Scientist: The target is a nitroreductase from Oscillospiraceae: MDVIGAMKARRSVRSYLPRKVEQEKLNAVLEAVRLTPSRHNDQNIRVIVVRDSALKQQIRQQAETQPMVEEADVLLVFCATDRTDFVMPCGQYGYVVDMSLATGFALLEAAEQGLDTCIICAFREDAVKDLLHVPASARVVSMVALGYGADNSPRKKKRIWKKSSAMTGFKGGNKNGSFR

The starting binder is a nanobody: EVQLVESGGGVVQPGGSLRLSCAASGFTVGLFSMYWYRQAAGIERELIASILFDGEISYVDSVKGRFTISRDNSENTMYLQMNSLRAEDTGLYYCAKALADDFGDPNWGGRGLLVWGQGTLVTVSS

Backbone model:
């Protein structure tokens, strides 16, 4: 599968079969995370791998998040371990950029492996950190449900980018999702 | 329900051998990191051998070359073969299963997130 093929195949799957992920496929996904570029070539990315059913259930309930957290065989929890107070010259937190790339690489490699995923960004961070004993200085940026999907709903259509001869660059303060 | 049941402990003379078993239920042994710990009287539990979820095996120096950790997925059981036993190997031996694993750093998030067996006693005495 080429890279664009993986991007087209990947969709957010919210219902999972009880089928277990093969260790070699999980290893491939984790290798993709390890290969993620970082701004300072730092190894500040940590992934906590949760397969225990009772612990996933506690995370779903206490972090007030969605059912796929406990339904998928694997939950990947993306943690930034240092430099969480570093602000780049552009004004954005650097760890958010690095962790978003790592999460994206995991989603694409999972698609290459024939696995289904859902990124989870809505959760109570304090509950996740407490349950997983994440140090106070670290951040939980995202989670990924990883498994074999039961949901066969059609892939949602992507927004079609329109050409406009009347618009160039960042003109006019447009609020409809125009790029800046 | 996750359960771990150790067996195979007993009394053995110095230089002898024992094989410990950790029978698991409620999960598949090969999918999780698993550990052997031992506890001598009045001392904190000591990690002595590990087999990680990816198959990597490690030992503390004091048991290298004498102890061998292994697992058998068909019997859902982890083993510790103990050879050339010494008096200082006397203690209560526990198996443990990880609830969560860290990629690249096993000391992050995983320590303290274990399920334990009840232990099996090994006594090495002449």
């Amino acid at each position: 599968m080429d890279v664009i093929g993986a991007m087209k195949a990947r969709r957010s799957v919210r219902s999972y079969l009880p089928r277990k992920v093969e260790q070699e496929k999980l290893n491939a996904v984790l290798e993709a995370v390890r290969l993620t570029p970082s701004r300072h070539n730092d190894q500040n990315i940590r992934v906590i791998v949760v397969r225990d059913s009772a612990l996933k259930q506690q995370i779903r309930q206490q972090a007030e998040t969605q059912p796929m957290v406990e339904e998928a065989d694997v939950l990947l929890v993306f943690c930034a371990t240092d430099r969480t107070d570093f602000v780049m010259p552009c004004g954005q937190y650097g760890y958010v950029v690095d962790m978003s790339l790592a999460t994206g690489f995991a989603l694409l490699e999972a698609a290459e492996q024939g696995l289904d995923t859902c990124i989870i960004c809505a959760f109570r961070e304090d509950a996740v950190k407490d349950l997983l004993h994440v140090p106070a200085s670290a951040r939980v940026v995202s989670m990924v449900a990883l498994g074999y999907g039961a949901d066969n709903s059609p892939r949602k259509k992507k927004r079609i980018w329109k050409k406009s001869s009347a618009m160039t660059g960042f003109k006019g303060g447009n609020k409809n999702g125009s790029f800046r | 329900e996750v359960q771990l049941v150790e067996s195979g402990g007993g009394v053995v003379q110095p230089g002898g051998s024992l094989r410990l078993s950790c029978a698991a239920s409620g999960f598949t042994v090969g999918l999780f990191s698993m550990y052997w710990y031992r506890q001598a009287a009045g001392i904190e539990r000591e990690l002595i051998a590990s087999i990680l979820f990816d198959g990597e095996i490690s030992y503390v120096d004091s048991v290298k070359g004498r102890f061998t950790i292994s697992r058998d997925n068909s019997e859902n059981t982890m083993y510790l073969q103990m050879n050339s036993l010494r008096a200082e190997d006397t203690g209560l031996y526990y198996c443990a299963k990880a609830l969560a694993d860290d990629f690249g750093d096993p000391n992050w998030g995983g320590r303290g997130l274990l399920v334990w067996g009840q232990g099996t006693l090994v006594t090495v005495s002449s």

With each chain numbered sequentially, rather than by an antibody scheme, what does the site look like?

Colleague: It centers on a target strand, I45 to V50, flanked by helices and loops. The binder's CDR3 pairs with that strand through backbone hydrogen bonds and reaches target D52 and the stretch from L132 to A138. CDR1 lies against target K20, R51 and D52, and CDR2 meets the helix carrying L30. All structures and effects here come from a model that predicts the complex and rates its interface, not from measurement.

Scientist: What does D102Y in CDR3 do?

Colleague: This candidate is a far better predicted binder. The aspartate only grazes target V47 and I48, whereas tyrosine rests against I48 and L132 and hydrogen bonds to the L132 backbone. A ring with a polar tip probably suits this hydrophobic patch better than a carboxylate does. Binder F103 also trades target R34 for V49. This becomes the current lead.

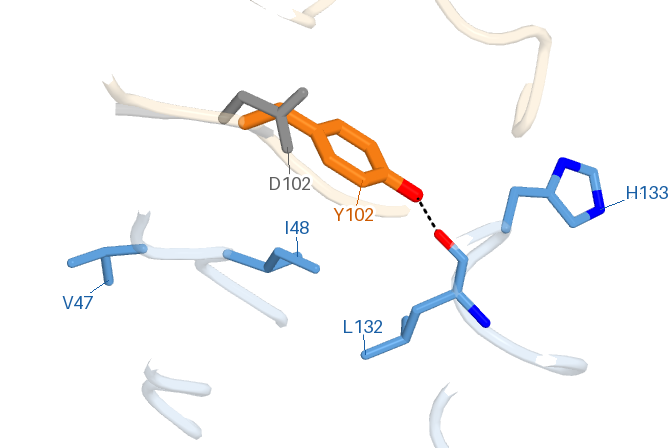
D102Y beside target I48 and L132, with the old side chain gray, the new one orange and target residues blue. Dashes in these pictures mark polar contacts in a single prediction; the description keeps to bonds found in a majority of the models.

Scientist: And D101F, next door?

Colleague: Predicted binding is reduced, so D101 stays. Either residue makes a main-chain hydrogen bond with target V49, and the ring adds no packing, while binder Y102 loses its packing against target L132. The replacement may leave a hydrophobic group with nowhere to bury itself.

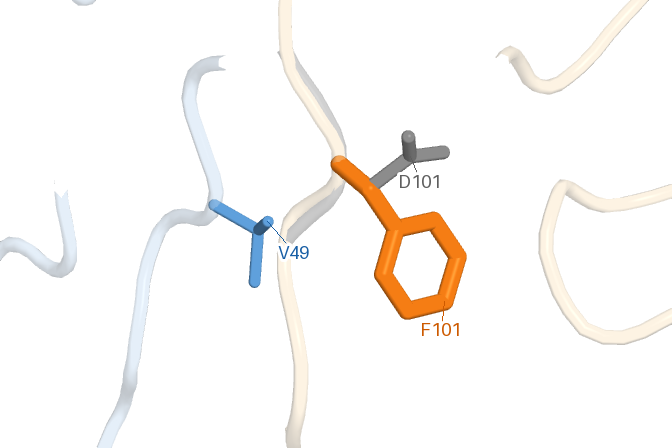
D101F next to target V49.

Scientist: What about F103Y with P106A, both in CDR3?

Colleague: The pair is computed to be unfavorable and is dropped. Position 103 keeps its contact with target L30 and its backbone bond to V47, but its other packing partner changes from V49 to V47. Alanine settles against target R46, which proline only brushes, and binder Y102 stops packing against target L132. Neither replacement can be blamed separately.

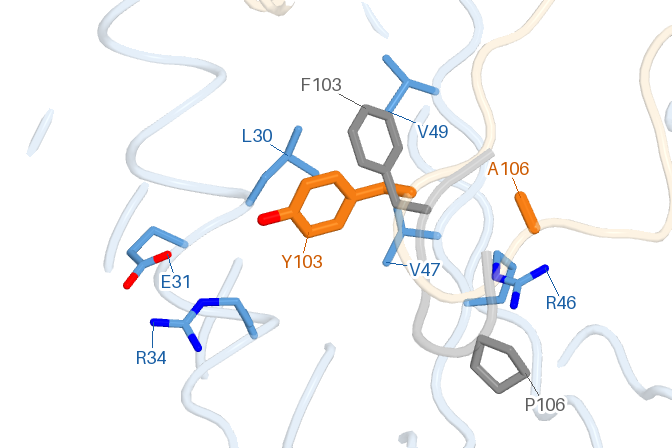
F103Y and P106A with target L30, R46, V47 and V49.

Scientist: How does D54E in CDR2 fare?

Colleague: It gives a poorer predicted binder than the current lead. Both acids make only glancing contact with Q23 and N27 on the target helix, so the contacts do not explain the difference.

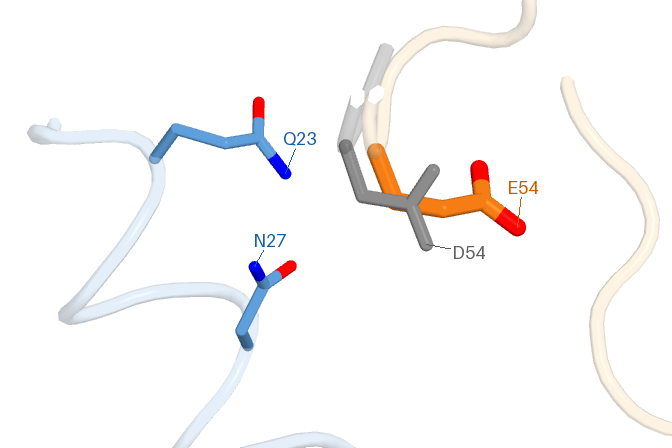
D54E near target Q23 and N27.

Scientist: What happens with Y102W?

Colleague: Predicted binding is essentially unchanged, and tyrosine stays. Tryptophan keeps target I48 and exchanges the packing and hydrogen bond at L132 for contacts with R46, V134 and P135. Meanwhile binder F53, F103 and W108 lose packing against target Q23, V49 and R46, respectively. The gains and losses plausibly cancel.

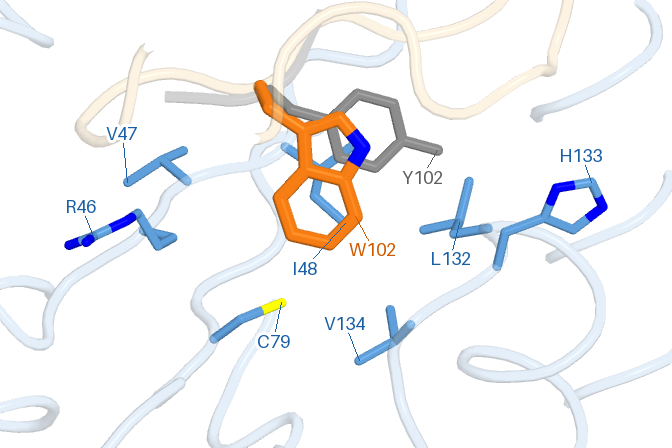
Y102W among target R46, I48, L132 and V134.

Scientist: Suppose CDR3 takes D105Q and P106G together?

Colleague: Predicted binding is improved, and both enter the current lead. Position 105 keeps its backbone hydrogen bond to target R46 and adds a main-chain bond with I45. The backbones of binder G106 and W108 now bond to R46 too, although Y102 loses packing against target L132, and W108 against target T81. Glycine's flexibility may let the loop wrap around the arginine, but the credit belongs to the pair.

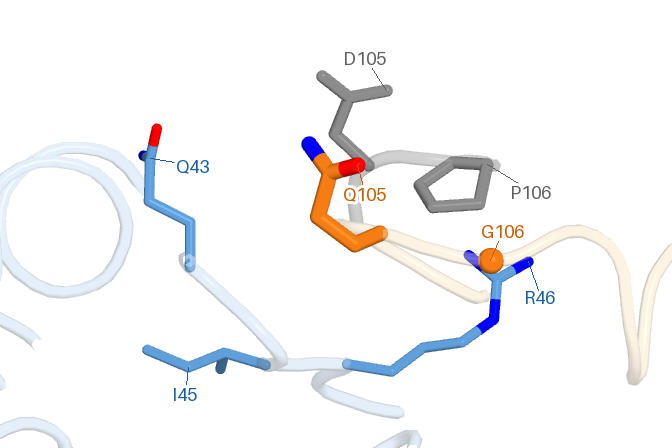
D105Q and P106G alongside target Q43, I45 and R46.

Scientist: Further along CDR3, what is the effect of L113T?

Colleague: It is predicted to be deleterious. Leucine lies against target L132 and H133, while the shorter threonine hardly reaches L131 and H133. Binder G112 gains a backbone hydrogen bond to H133, apparently too little to offset the lost hydrophobic contact. Leucine is retained.

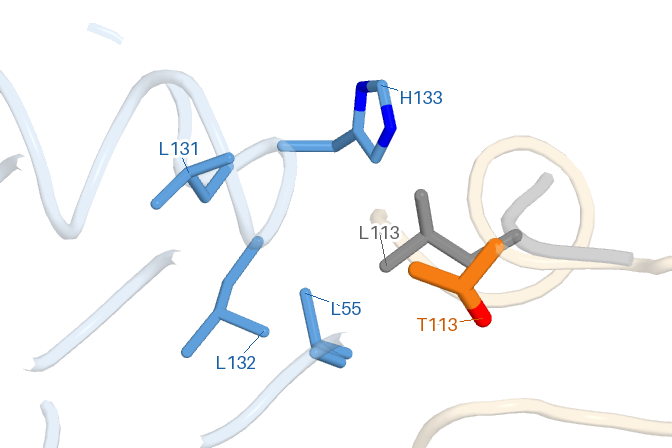
L113T with target L131, L132 and H133.

Scientist: And K97L, at the base of CDR3?

Colleague: That candidate is a much poorer predicted binder. Lysine forms a salt bridge with target D52, whereas leucine has no stable contact with the target. Losing the charge pair is the likely cause, and K97 stays.

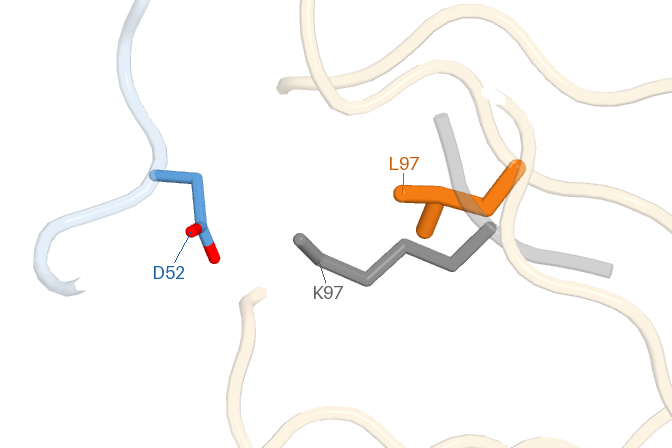
K97L beside target D52.

Scientist: How do G106N and G109D do together in CDR3?

Colleague: They reduce predicted binding, so both glycines remain. Position 106 still bonds to target R46 through its backbone, and 109 still only skims target H133. However, binder G104 and W108 lose their backbone bonds to R46, and Q105 loses its bond with target I45, though W108 regains target T81. The loop seems to shift, and either replacement could be responsible.

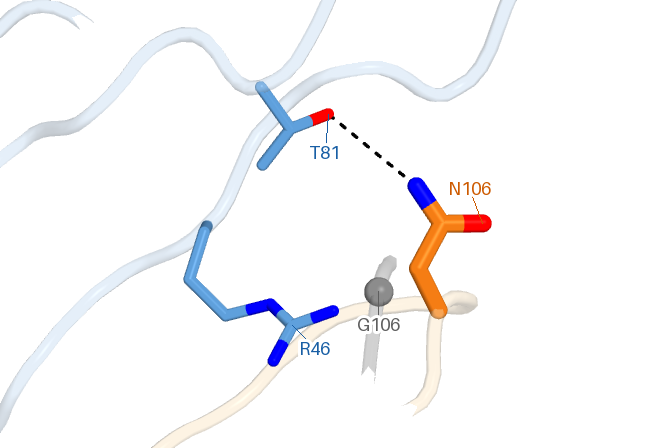
G106N with target R46 and T81.

Scientist: What about G104R in the same loop?

Colleague: It is computed to be unfavorable and is set aside. Glycine's backbone bonds to target R46. Arginine instead touches target Q43 and bonds to its backbone, but brings a positive charge close to R46. Binder Q105 and G106 lose their bonds to R46, and Q105 its pairing with target I45. Repulsion or reduced flexibility may outweigh the added packing of binder F103 and W108 against target V47 and T81.

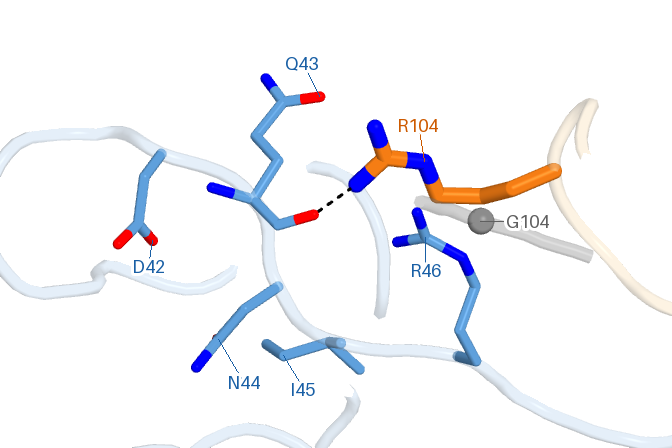
G104R near target Q43, I45 and R46.

Scientist: Staying in CDR3, what does N107E give?

Colleague: A poorer predicted binder, so it is not kept. Asparagine lightly touches target R46, and glutamate finds no lasting partner despite its complementary charge. Binder G104 and G106 lose their bonds to R46, and Q105 its bond with target I45, while W108 picks up target T81. The cost looks indirect, arising through loop shape.

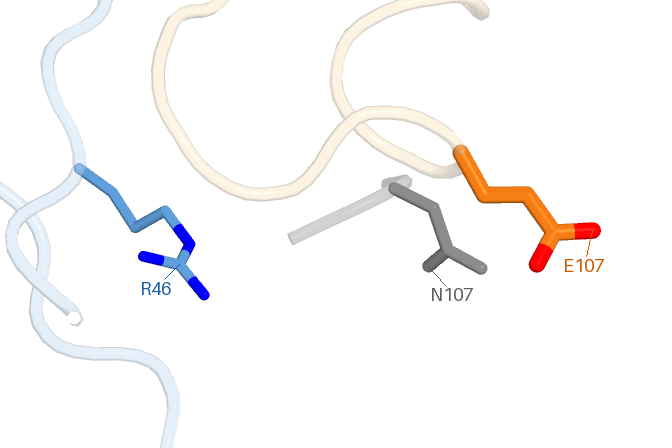
N107E next to target R46.

Scientist: Returning to position 97, how does K97D compare with the current lead?

Colleague: Predicted binding is sharply reduced. The salt bridge to target D52 disappears, and aspartate holds no contact of its own. In CDR1, L31 also comes away from target K20, and F32 from D52. Since leucine and aspartate both cost so much, lysine's positive charge and reach probably matter, and it stays.

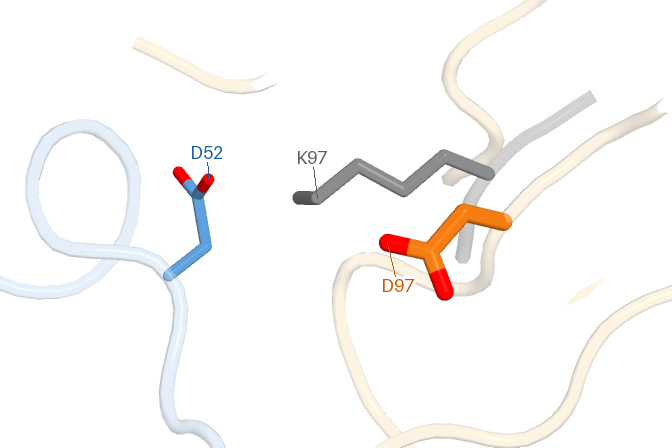
K97D with target D52.

Scientist: And F53H in CDR2?

Colleague: This replacement is predicted to be deleterious. Phenylalanine spans Q23, L26 and L30 on the target helix. Histidine touches Q23 and hydrogen bonds to it but leaves both leucines, which suggests that covering them is worth more than the polar bond. F53 remains.

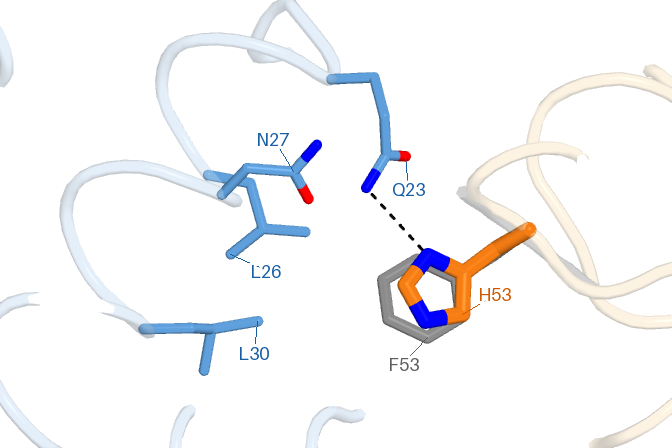
F53H against target Q23, L26, N27 and L30.

Scientist: What comes of N107D?

Colleague: Predicted binding is reduced, and asparagine stays. As with glutamate, the faint contact with target R46 goes, along with the bonds from binder G104 and G106 to R46 and from Q105 to target I45. Extra packing against target V47 and T81 elsewhere in the loop does not compensate. Aspartate is about the size of asparagine, so charge is the likelier problem with both acids.

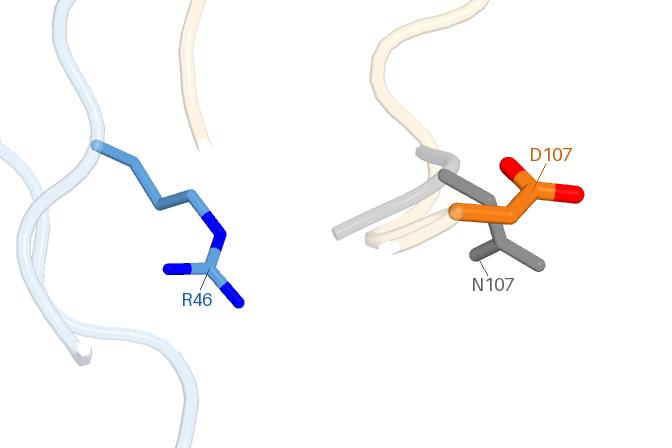
N107D beside target R46.

Scientist: How about the neighboring W108Y?

Colleague: The candidate is a poorer predicted binder. Tryptophan nestles among target R46, I48, C79, V134, P135 and A138, with a backbone bond to R46. Tyrosine retains only the packing against R46 and P135, and binder G104 also loses its bond to R46. The smaller ring presumably cannot cover this broad surface, so W108 is kept.

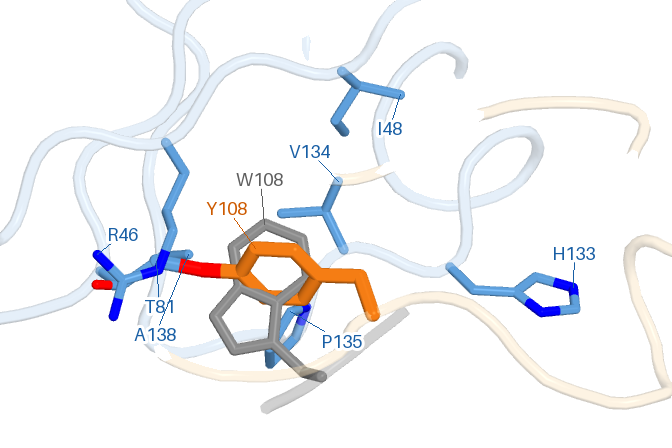
W108Y among target R46, I48, V134, P135 and A138.

Scientist: What does F103I do?

Colleague: It is predicted to be beneficial and joins the current lead. Isoleucine keeps the contact with target L30 and the main-chain bond with V47, giving up phenylalanine's contact with R34. A compact, beta-branched residue may suit strand pairing better, though no new contact accounts for the gain.

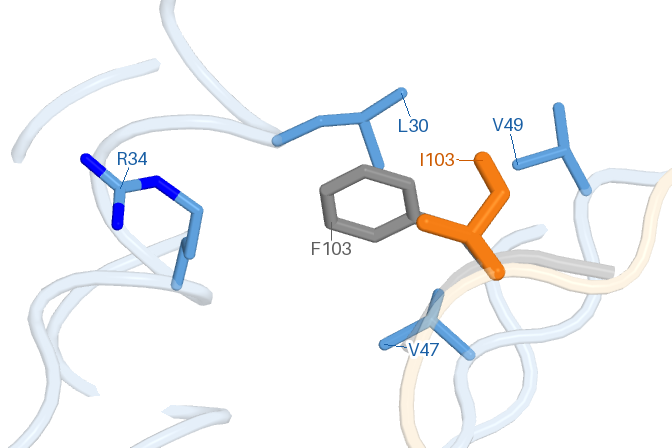
F103I with target L30, R34, V47 and V49.

Scientist: And F32K in CDR1?

Colleague: It is computed to be strongly unfavorable, so F32 stays. The ring lies against target R51 and D52. Lysine loses that packing and puts a positive charge near R51, while binder L31 parts from target K20. Repulsion and lost packing probably both contribute.

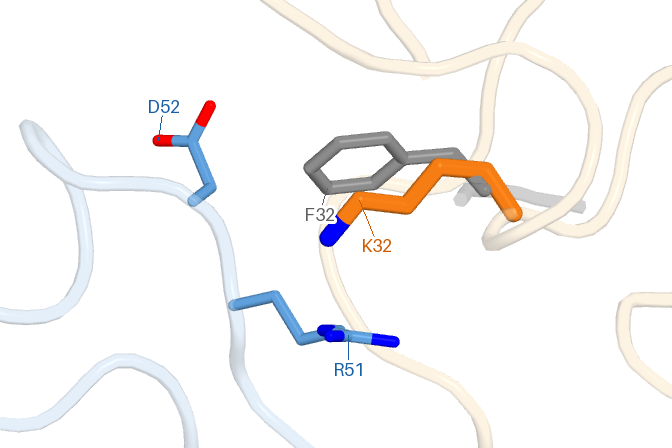
F32K near target R51 and D52.

Scientist: Which candidate ranks highest overall?

Colleague: The one carrying D102Y, F103I, D105Q and P106G. It is a far better predicted binder than the start, with a confidently modelled interface. Its sequence is: EVQLVESGGGVVQPGGSLRLSCAASGFTVGLFSMYWYRQAAGIERELIASILFDGEISYVDSVKGRFTISRDNSENTMYLQMNSLRAEDTGLYYCAKALADYIGQGNWGGRGLLVWGQGTLVTVSS

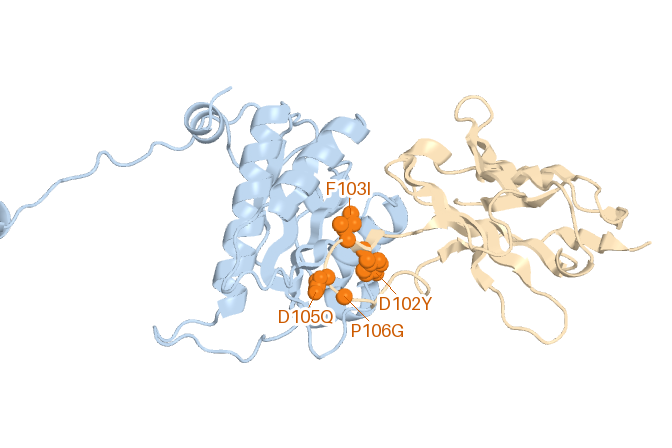
The whole final complex, with the target pale blue, the binder pale orange and side chains that differ from the start as orange spheres.

Scientist: So what does this target want from a binder?

Colleague: The predictions favor a CDR3 whose backbone, at positions 101, 103 and 105, pairs with target V49, V47 and I45, then curls around R46. That turn does best with G104, Q105 together with G106, and an uncharged N107. Around it, they favor tyrosine or tryptophan at 102 against target I48, isoleucine at 103 and phenylalanine at 53 against target L30, tryptophan at 108 across the surface around target V134, and leucine at 113 beside target L132. Near target R51 and D52, they call for lysine at 97 and phenylalanine at 32.

The largest predicted penalties come from removing the salt bridge at binder 97 or placing lysine at 32. Also best avoided are arginine at 104, acids at 107, phenylalanine at 101, glutamate at 54, and smaller, more polar side chains at 53, 108 and 113.